Scientist: How does a small protein grip a site where exposed strands mix greasy and polar side chains, beside a loop bearing both leucines and charges? The target is a DUF3022 domain-containing protein from Burkholderiaceae, and its partner is a 64-residue minibinder.

Target: MPRARRPPRAGSGRAMTLPTDLPQRLVEIEHLLSDCFASPSTTVLHVDDSSGRLTIQVSWVAARAASSLLEARCALNLVFEPNVLRRYGRLDAAARARVRERLAALARQTVDAARPVEGGEADACNATLPVTDALLDDALRGG

Starting binder: MNISYGINIYEYPSRKYGGEIRYLAQVVKKVGDKEKILENYADITFDELKIVIEEHLKRFKELQ

Folding the sequences together gives this model.
């Protein structure tokens, strides 16, 4: 008769389930983006490019997509330098929260800066935010 | 200064569609080493991807 292992105790300082859980770290960032850009059409996804860079994308419906059979979307792309998600995952929970707070602020700034003021309407609004070691360093300095 | 146009295509199991294979298509303009996304299509099917490719190839030819 097989017996399932007892789950690790919550609140342990060395939580045995936490060393480098990259899928959970990825979901944390996806949830952050979903919250930043909440709407009925909002979706999040992630993909890797051929160079090994991870992109996490949040997107929502663009008002100007009427000329195509398909609905074009506004998007923000977080493009991670190699190993940056892994470095984020090695941070403790408080440090990860500080990084997420900084990411949320930068994400909004990046989208706002990409929208043309003259357009007024939701024109093409595709933006990219590089997530770099420098970004993490800056977020952790508290500066 | 070199200007080119293209489409970046990614295949992934879509969480929104229960793990079905879907596509992300990004229509891009490259100026030198910089890339700007002109249009973004997420969670599209393979048949929809074909439409995106056909439409934008026509546009690229008109830009020539």
């Amino acid at each position: 008769m097989p017996r399932a292992r007892r789950p690790p105790r919550a609140g342990s300082g060395r939580a045995m389930t936490l060393p480098t859980d990259l899928p959970q770290r990825l979901v944390e960032i996806e949830h952050l983006l979903s919250d930043c850009f909440a709407s009925p059409s909002t979706t999040v996804l992630h993909v890797d490019d051929s160079s090994g860079r991870l992109t996490i994308q949040v997107s929502w419906v663009a008002a100007r997509a009427a000329s195509s059979l398909l609905e074009a979307r506004c998007a923000l792309n977080l493009v991670f330098e190699p190993n940056v998600l892994r470095r984020y995952g090695r941070l403790d929970a408080a440090a990860r929260a500080r990084v997420r707070e900084r990411l949320a602020a930068l994400a909004r700034q990046t989208v706002d800066a990409a929208r043309p003021v003259e357009g007024g309407e939701a024109d093409a609004c595709n933006a990219t935010l590089p997530v770099t070691d420098a970004l993490l360093d800056d977020a952790l300095r508290g500066g | 200064m070199n200007i080119s146009y293209g489409i970046n295509i990614y295949e992934y199991p879509s969480r929104k569609y229960g793990g079905e294979i879907r596509y992300l298509a990004q229509v891009v303009k490259k100026v030198g080493d910089k890339e700007k996304i002109l249009e973004n299509y997420a969670d599209i099917t393979f048949d929809e991807l074909k439409i995106v490719i056909e439409e934008h190839l026509k546009r690229f030819k008109e830009l020539q």

Colleague: The binder has to cover hydrophobic surface while satisfying the polar groups it buries. All structures and binding changes here are predicted, not measured. Each design is compared with the parent, the best binder so far.

Scientist: Is the binder mutation Y12M tolerated without loss of affinity?

Colleague: No, predicted affinity falls. Tyr12, on the binder's first strand, rests against target Leu45 and Val47. With methionine there is no reliable bound structure, perhaps because a thin, flexible chain covers that patch less well than a ring.

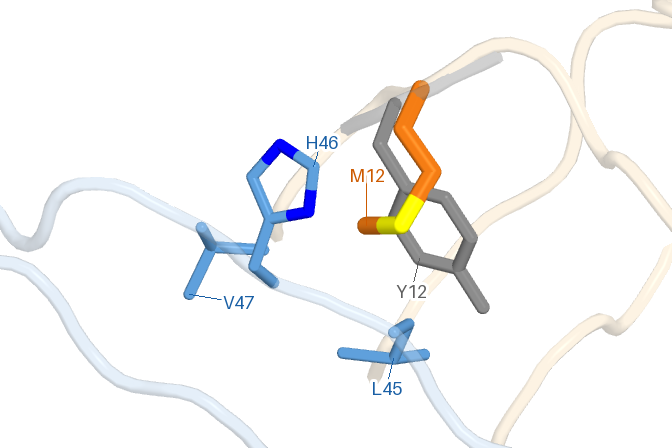
Y12M beside target Leu45 and Val47, with the old side chain gray, the new one orange and target residues blue. Here and below, any dashes link polar atoms that lie close in one sampled model; the description keeps to bonds found in a majority of the models.

Scientist: Tell me whether the L24Q design gains or loses affinity.

Colleague: It loses a great deal of predicted affinity. Leu24, on the binder's second strand, lies against target Gln57. Glutamine could in principle hydrogen-bond there, but the binder's placement becomes uncertain, suggesting that this spot needs a nonpolar side chain.

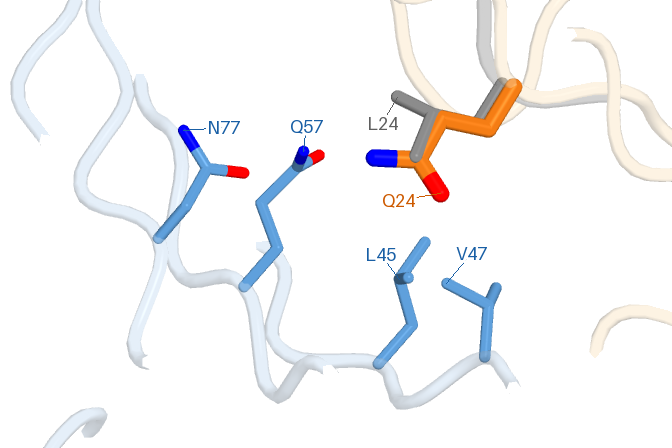
L24Q with target Leu45, Val47, Gln57 and Asn77.

Scientist: Should I prioritize E48Q when choosing which binders to make?

Colleague: There is no particular reason to, as predicted binding is about the same. Glu48, in the binder's helix, leans on Leu70 in the target's loop, and glutamine does likewise. Removing the charge achieves little, so the parent stays.

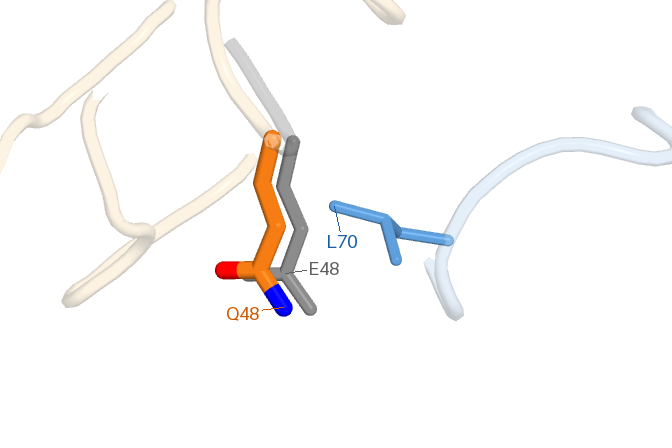
E48Q beside target Leu70.

Scientist: Is L24F tolerated?

Colleague: No, computed affinity drops sharply. Where the binder's leucine met target Gln57, phenylalanine yields no dependable complex. Hydrophobicity alone seems insufficient, and leucine's size and shape probably matter too.

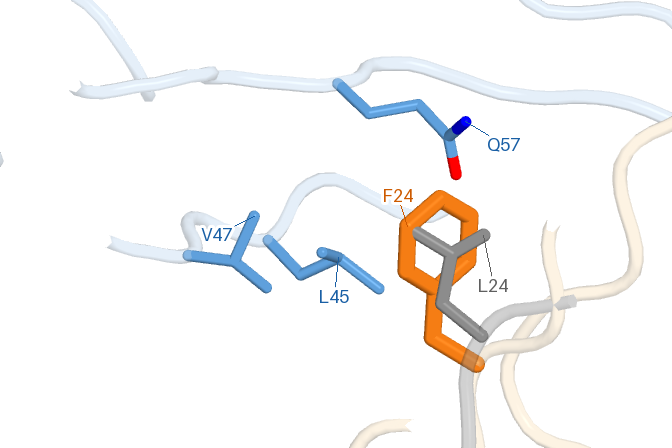
L24F with target Leu45, Val47 and Gln57.

Scientist: Does E55D gain or lose affinity?

Colleague: Neither, by prediction, and it is not kept. Glu55 in the binder's helix grazes target Ser68, while the shorter aspartate grazes Leu69. Binder Ile51 also picks up contact with target Leu70, without evident benefit.

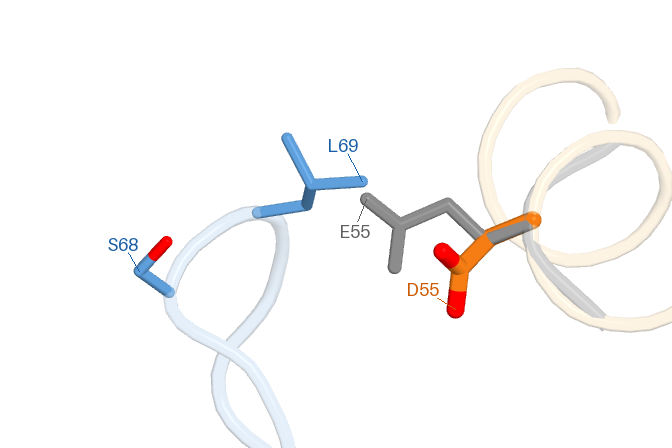
E55D near target Ser68 and Leu69.

Scientist: Does E48L deserve priority?

Colleague: Not especially; modelled binding hardly moves, so glutamate stays. Leucine might seem a natural partner for target Leu70, but it only brushes the residue that glutamate rested against.

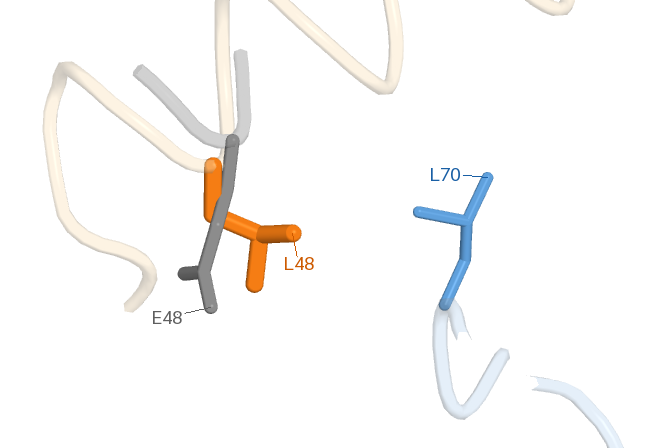
E48L beside target Leu70.

Scientist: Can the binder take A42K without losing affinity?

Colleague: No, the predicted loss is large. Ala42, on the binder's third strand, lightly touches target Leu45, Gln57, Ser59 and Arg73. The lysine design has no trustworthy placement. A long cation plausibly crowds this space and repels the arginine.

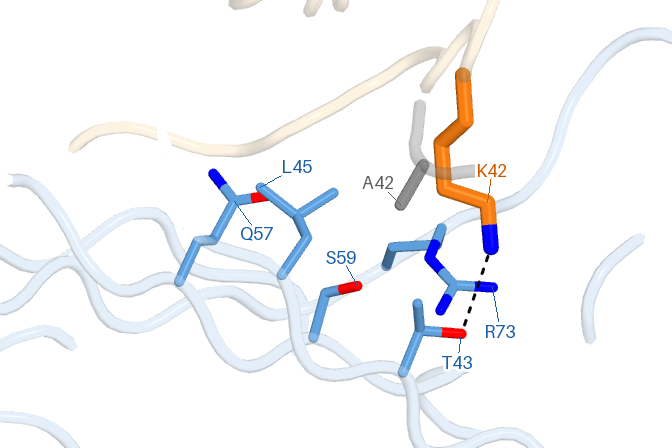
A42K among target Thr43, Leu45, Gln57, Ser59 and Arg73.

Scientist: Tell me whether A42S gains or loses affinity.

Colleague: It gains predicted affinity and becomes the parent. Serine turns alanine's glancing contact with target Gln57 into a hydrogen bond, apparently supplying a polar partner small enough to fit. Binder Lys16 also settles against target Thr43, and binder Ile51 against target Leu70.

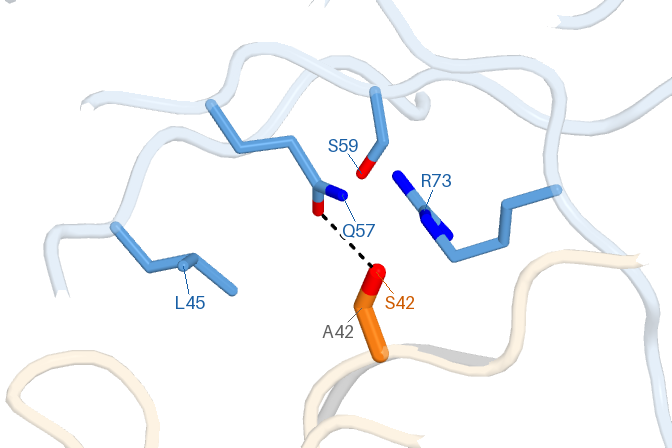
A42S among target Leu45, Gln57, Ser59 and Arg73.

Scientist: Should I prioritize Y41D?

Colleague: No, expected binding falls steeply. Tyr41, on the binder's third strand, covers Leu70 and Ala72 of the target's loop. Aspartate leaves the complex unresolved, probably because it replaces a broad ring with a small charge that is costly to bury.

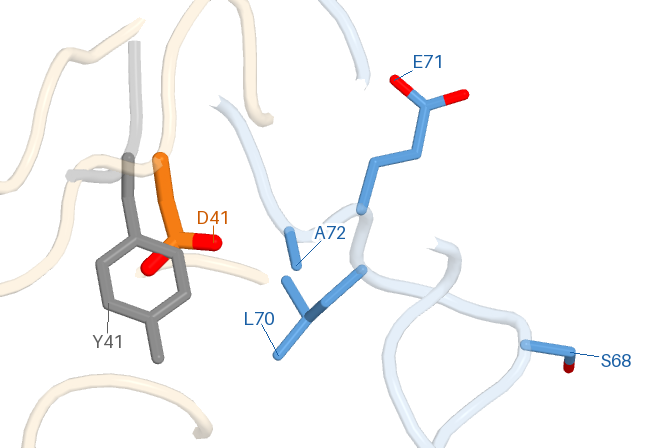
Y41D with target Leu70, Glu71 and Ala72.

Scientist: Is E39Y tolerated without loss of affinity?

Colleague: Yes, predicted affinity even improves, and the mutation is carried forward. Glu39, on the same binder strand, only skims target Ala66, Ala72 and Asn126. Tyrosine lies against target Ala72 and Ala122 and hydrogen-bonds to the Glu121 backbone, while binder Leu38 also reaches Ala122. The ring likely suits these small nonpolar surfaces better than a carboxylate.

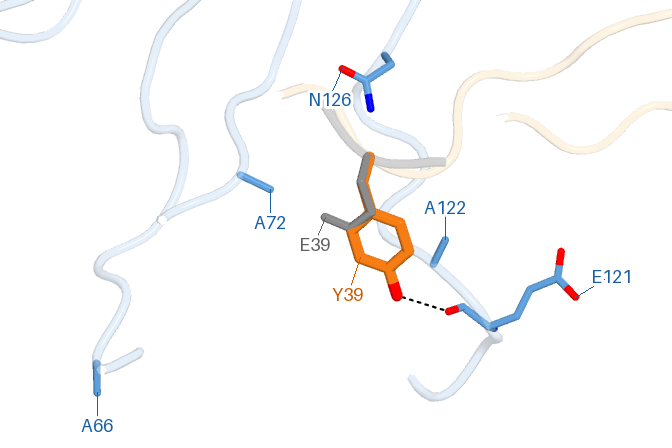
E39Y with target Ala66, Ala72, Glu121, Ala122 and Asn126.

Scientist: Does Y12W gain or lose affinity?

Colleague: It loses heavily in the prediction. The tyrosine's fit on target Leu45 and Val47 gives way to an uncertain arrangement. Since both methionine and a larger aromatic do worse, the patch may need tyrosine's particular shape.

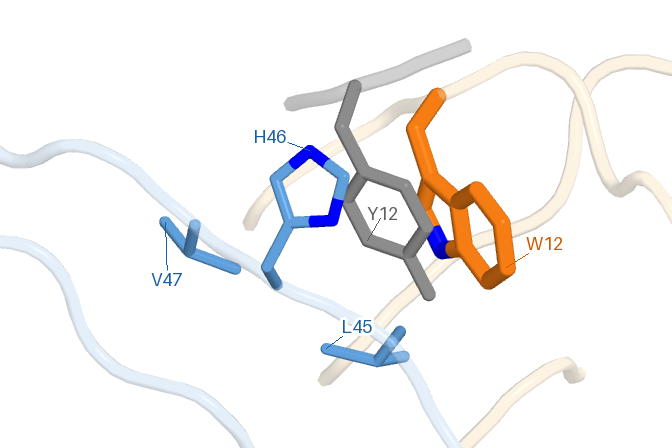
Y12W beside target Leu45, His46 and Val47.

Scientist: Should N40M be high on my list?

Colleague: No, computed binding is far weaker. Binder Asn40 hydrogen-bonds to target Gln57, sits against Ala75 and pairs backbone to backbone with Arg73. No convincing complex emerges with methionine, which lacks the side-chain amide that may hold this strand in register.

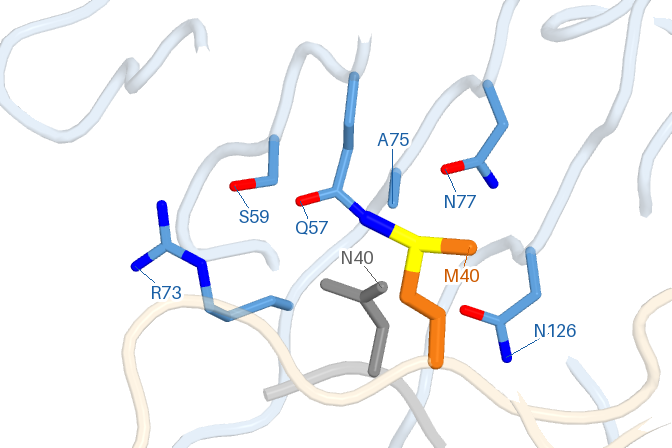
N40M with target Gln57, Arg73 and Ala75.

Scientist: Is E48K tolerated?

Colleague: Yes, and modelled affinity rises, making this the new parent. Lysine keeps the contact with target Leu70 and adds a hydrogen bond to its backbone. Binder Tyr39 now meets target Leu69, binder Tyr41 bonds to that leucine's backbone, and binder Glu55 rests on Leu70, though binder Leu38 leaves target Ala122. Glutamine and leucine made little difference in an earlier parent, so a long, positive donor probably matters more than losing the acid.

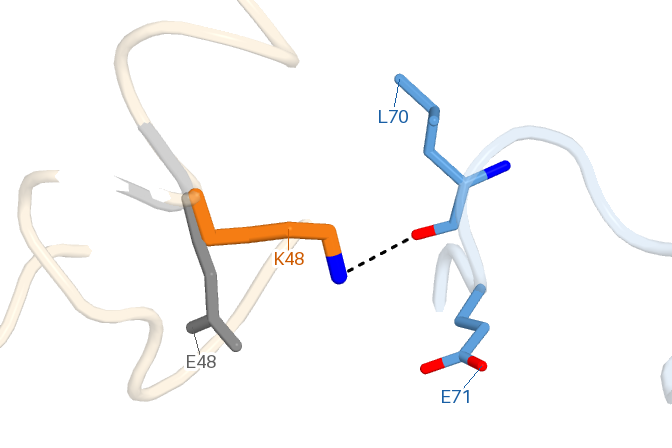
E48K beside target Leu70 and Glu71.

Scientist: Tell me whether E55M gains or loses affinity.

Colleague: It loses much of its predicted affinity. Binder Glu55 lies against target Leu70 in this parent, and with methionine the binder cannot be placed reliably. The contacts don't explain this, since methionine should suit a leucine neighbour.

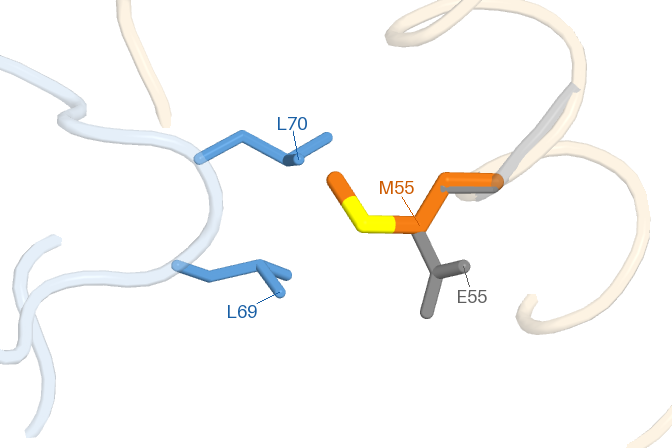
E55M overlaid on the parent's pose, near target Leu69 and Leu70.

Scientist: Should I prioritize Y41R?

Colleague: No, predicted binding drops a long way. Binder Tyr41 spans target Leu70, Glu71 and Ala72 and bonds to the Leu69 backbone. Arginine gives no well-defined complex despite the nearby glutamate. With either charge faring badly, the aromatic face looks important.

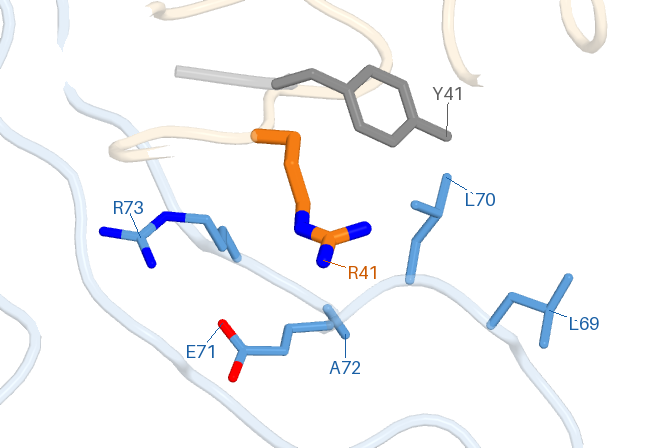
Y41R with target Leu69, Leu70, Glu71, Ala72 and Arg73.

Scientist: Is K48R tolerated without loss of affinity?

Colleague: Yes, with computed affinity essentially unchanged, so lysine stays. Arginine retains the bond to the target's Leu70 backbone and trades packing on that residue for a salt bridge with Glu71. The shared hydrogen bond may be what counts.

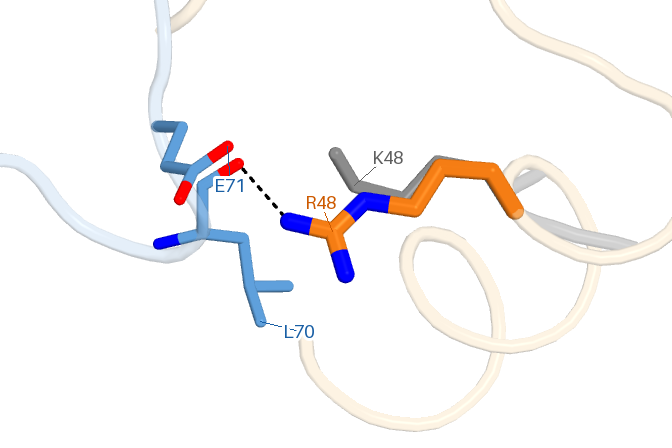
K48R beside target Leu70 and Glu71.

Scientist: Does L24Q gain or lose affinity in the current parent?

Colleague: Again the predicted loss is large, with no credible bound arrangement. Binder Leu24 now has only faint contact with target Leu45, Val47 and Gln57, so direct packing hardly explains it. The leucine may support the binder's own sheet.

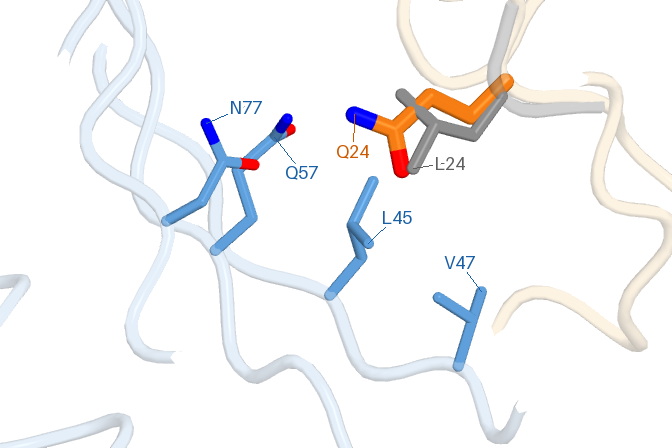
L24Q overlaid on the parent's pose, with target Leu45, Val47, Gln57 and Asn77.

Scientist: Is I51V worth prioritizing?

Colleague: Not particularly; expected binding is much the same, and the parent stands. Both isoleucine and valine reach target Leu70 from the binder's helix, so the extra carbon appears dispensable.

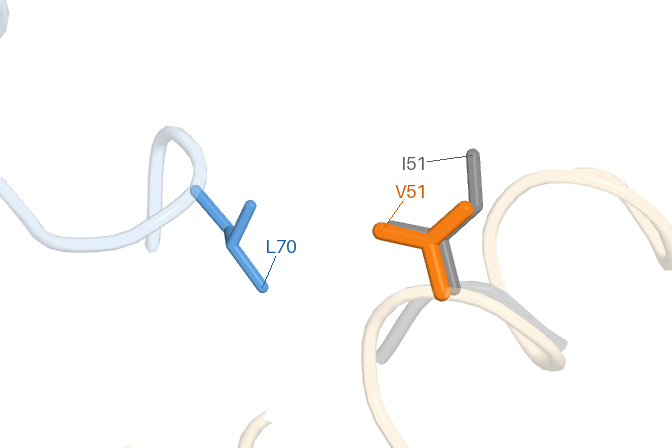
I51V beside target Leu70.

Scientist: Is V52I tolerated?

Colleague: Yes, predicted affinity holds about level, though the mutation is not adopted. Val52 in the binder's helix scarcely reaches target Leu70. Isoleucine makes fuller contact, but that leucine may already be adequately covered.

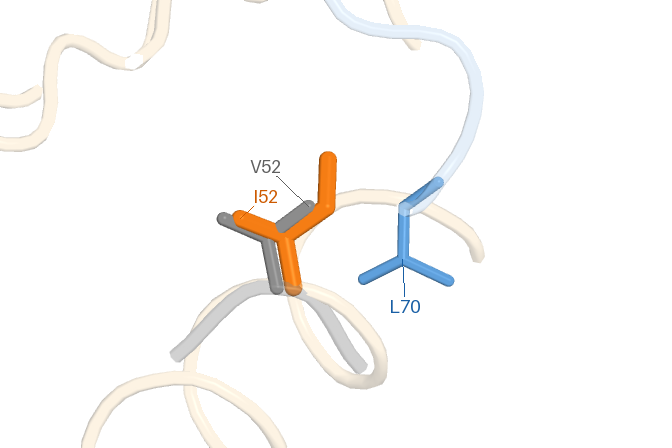
V52I beside target Leu70.

Scientist: Which design is best overall?

Colleague: The one carrying E39Y, A42S and E48K. It is predicted to bind far better than the start, with a confidently modelled interface.

Its sequence: MNISYGINIYEYPSRKYGGEIRYLAQVVKKVGDKEKILYNYSDITFDKLKIVIEEHLKRFKELQ

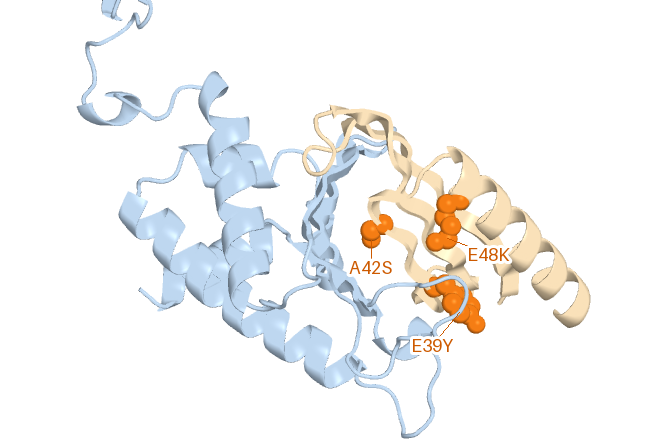
The whole final complex, with the target pale blue, the binder pale orange and the side chains changed by E39Y, A42S and E48K as orange spheres.

Scientist: So what does this target want from a binder?

Colleague: The predictions favor a third strand that alternates aromatic and small polar side chains. Binder Tyr39 and Tyr41 cover the target's loop from Leu69 to Ala72, while binder Asn40 and Ser42 hydrogen-bond to target Gln57. On the other binder strands, they favor Tyr12 over target Leu45 and Val47, and leucine at 24. Binder Tyr10, Arg15, Gln26 and Ile37 also make contacts, but no mutation tests them.

In the binder's helix, they favor a long, positive donor at 48, lysine or arginine, reaching the target's Leu70 backbone. Small hydrophobic exchanges at 51 and 52 matter little. An acid is the safer choice at 55, although aspartate appears only in the starting background.

For predicted binding, avoid charges at binder position 41, lysine at 42, methionine at 40 or 55, methionine or tryptophan at 12, and glutamine or phenylalanine at 24.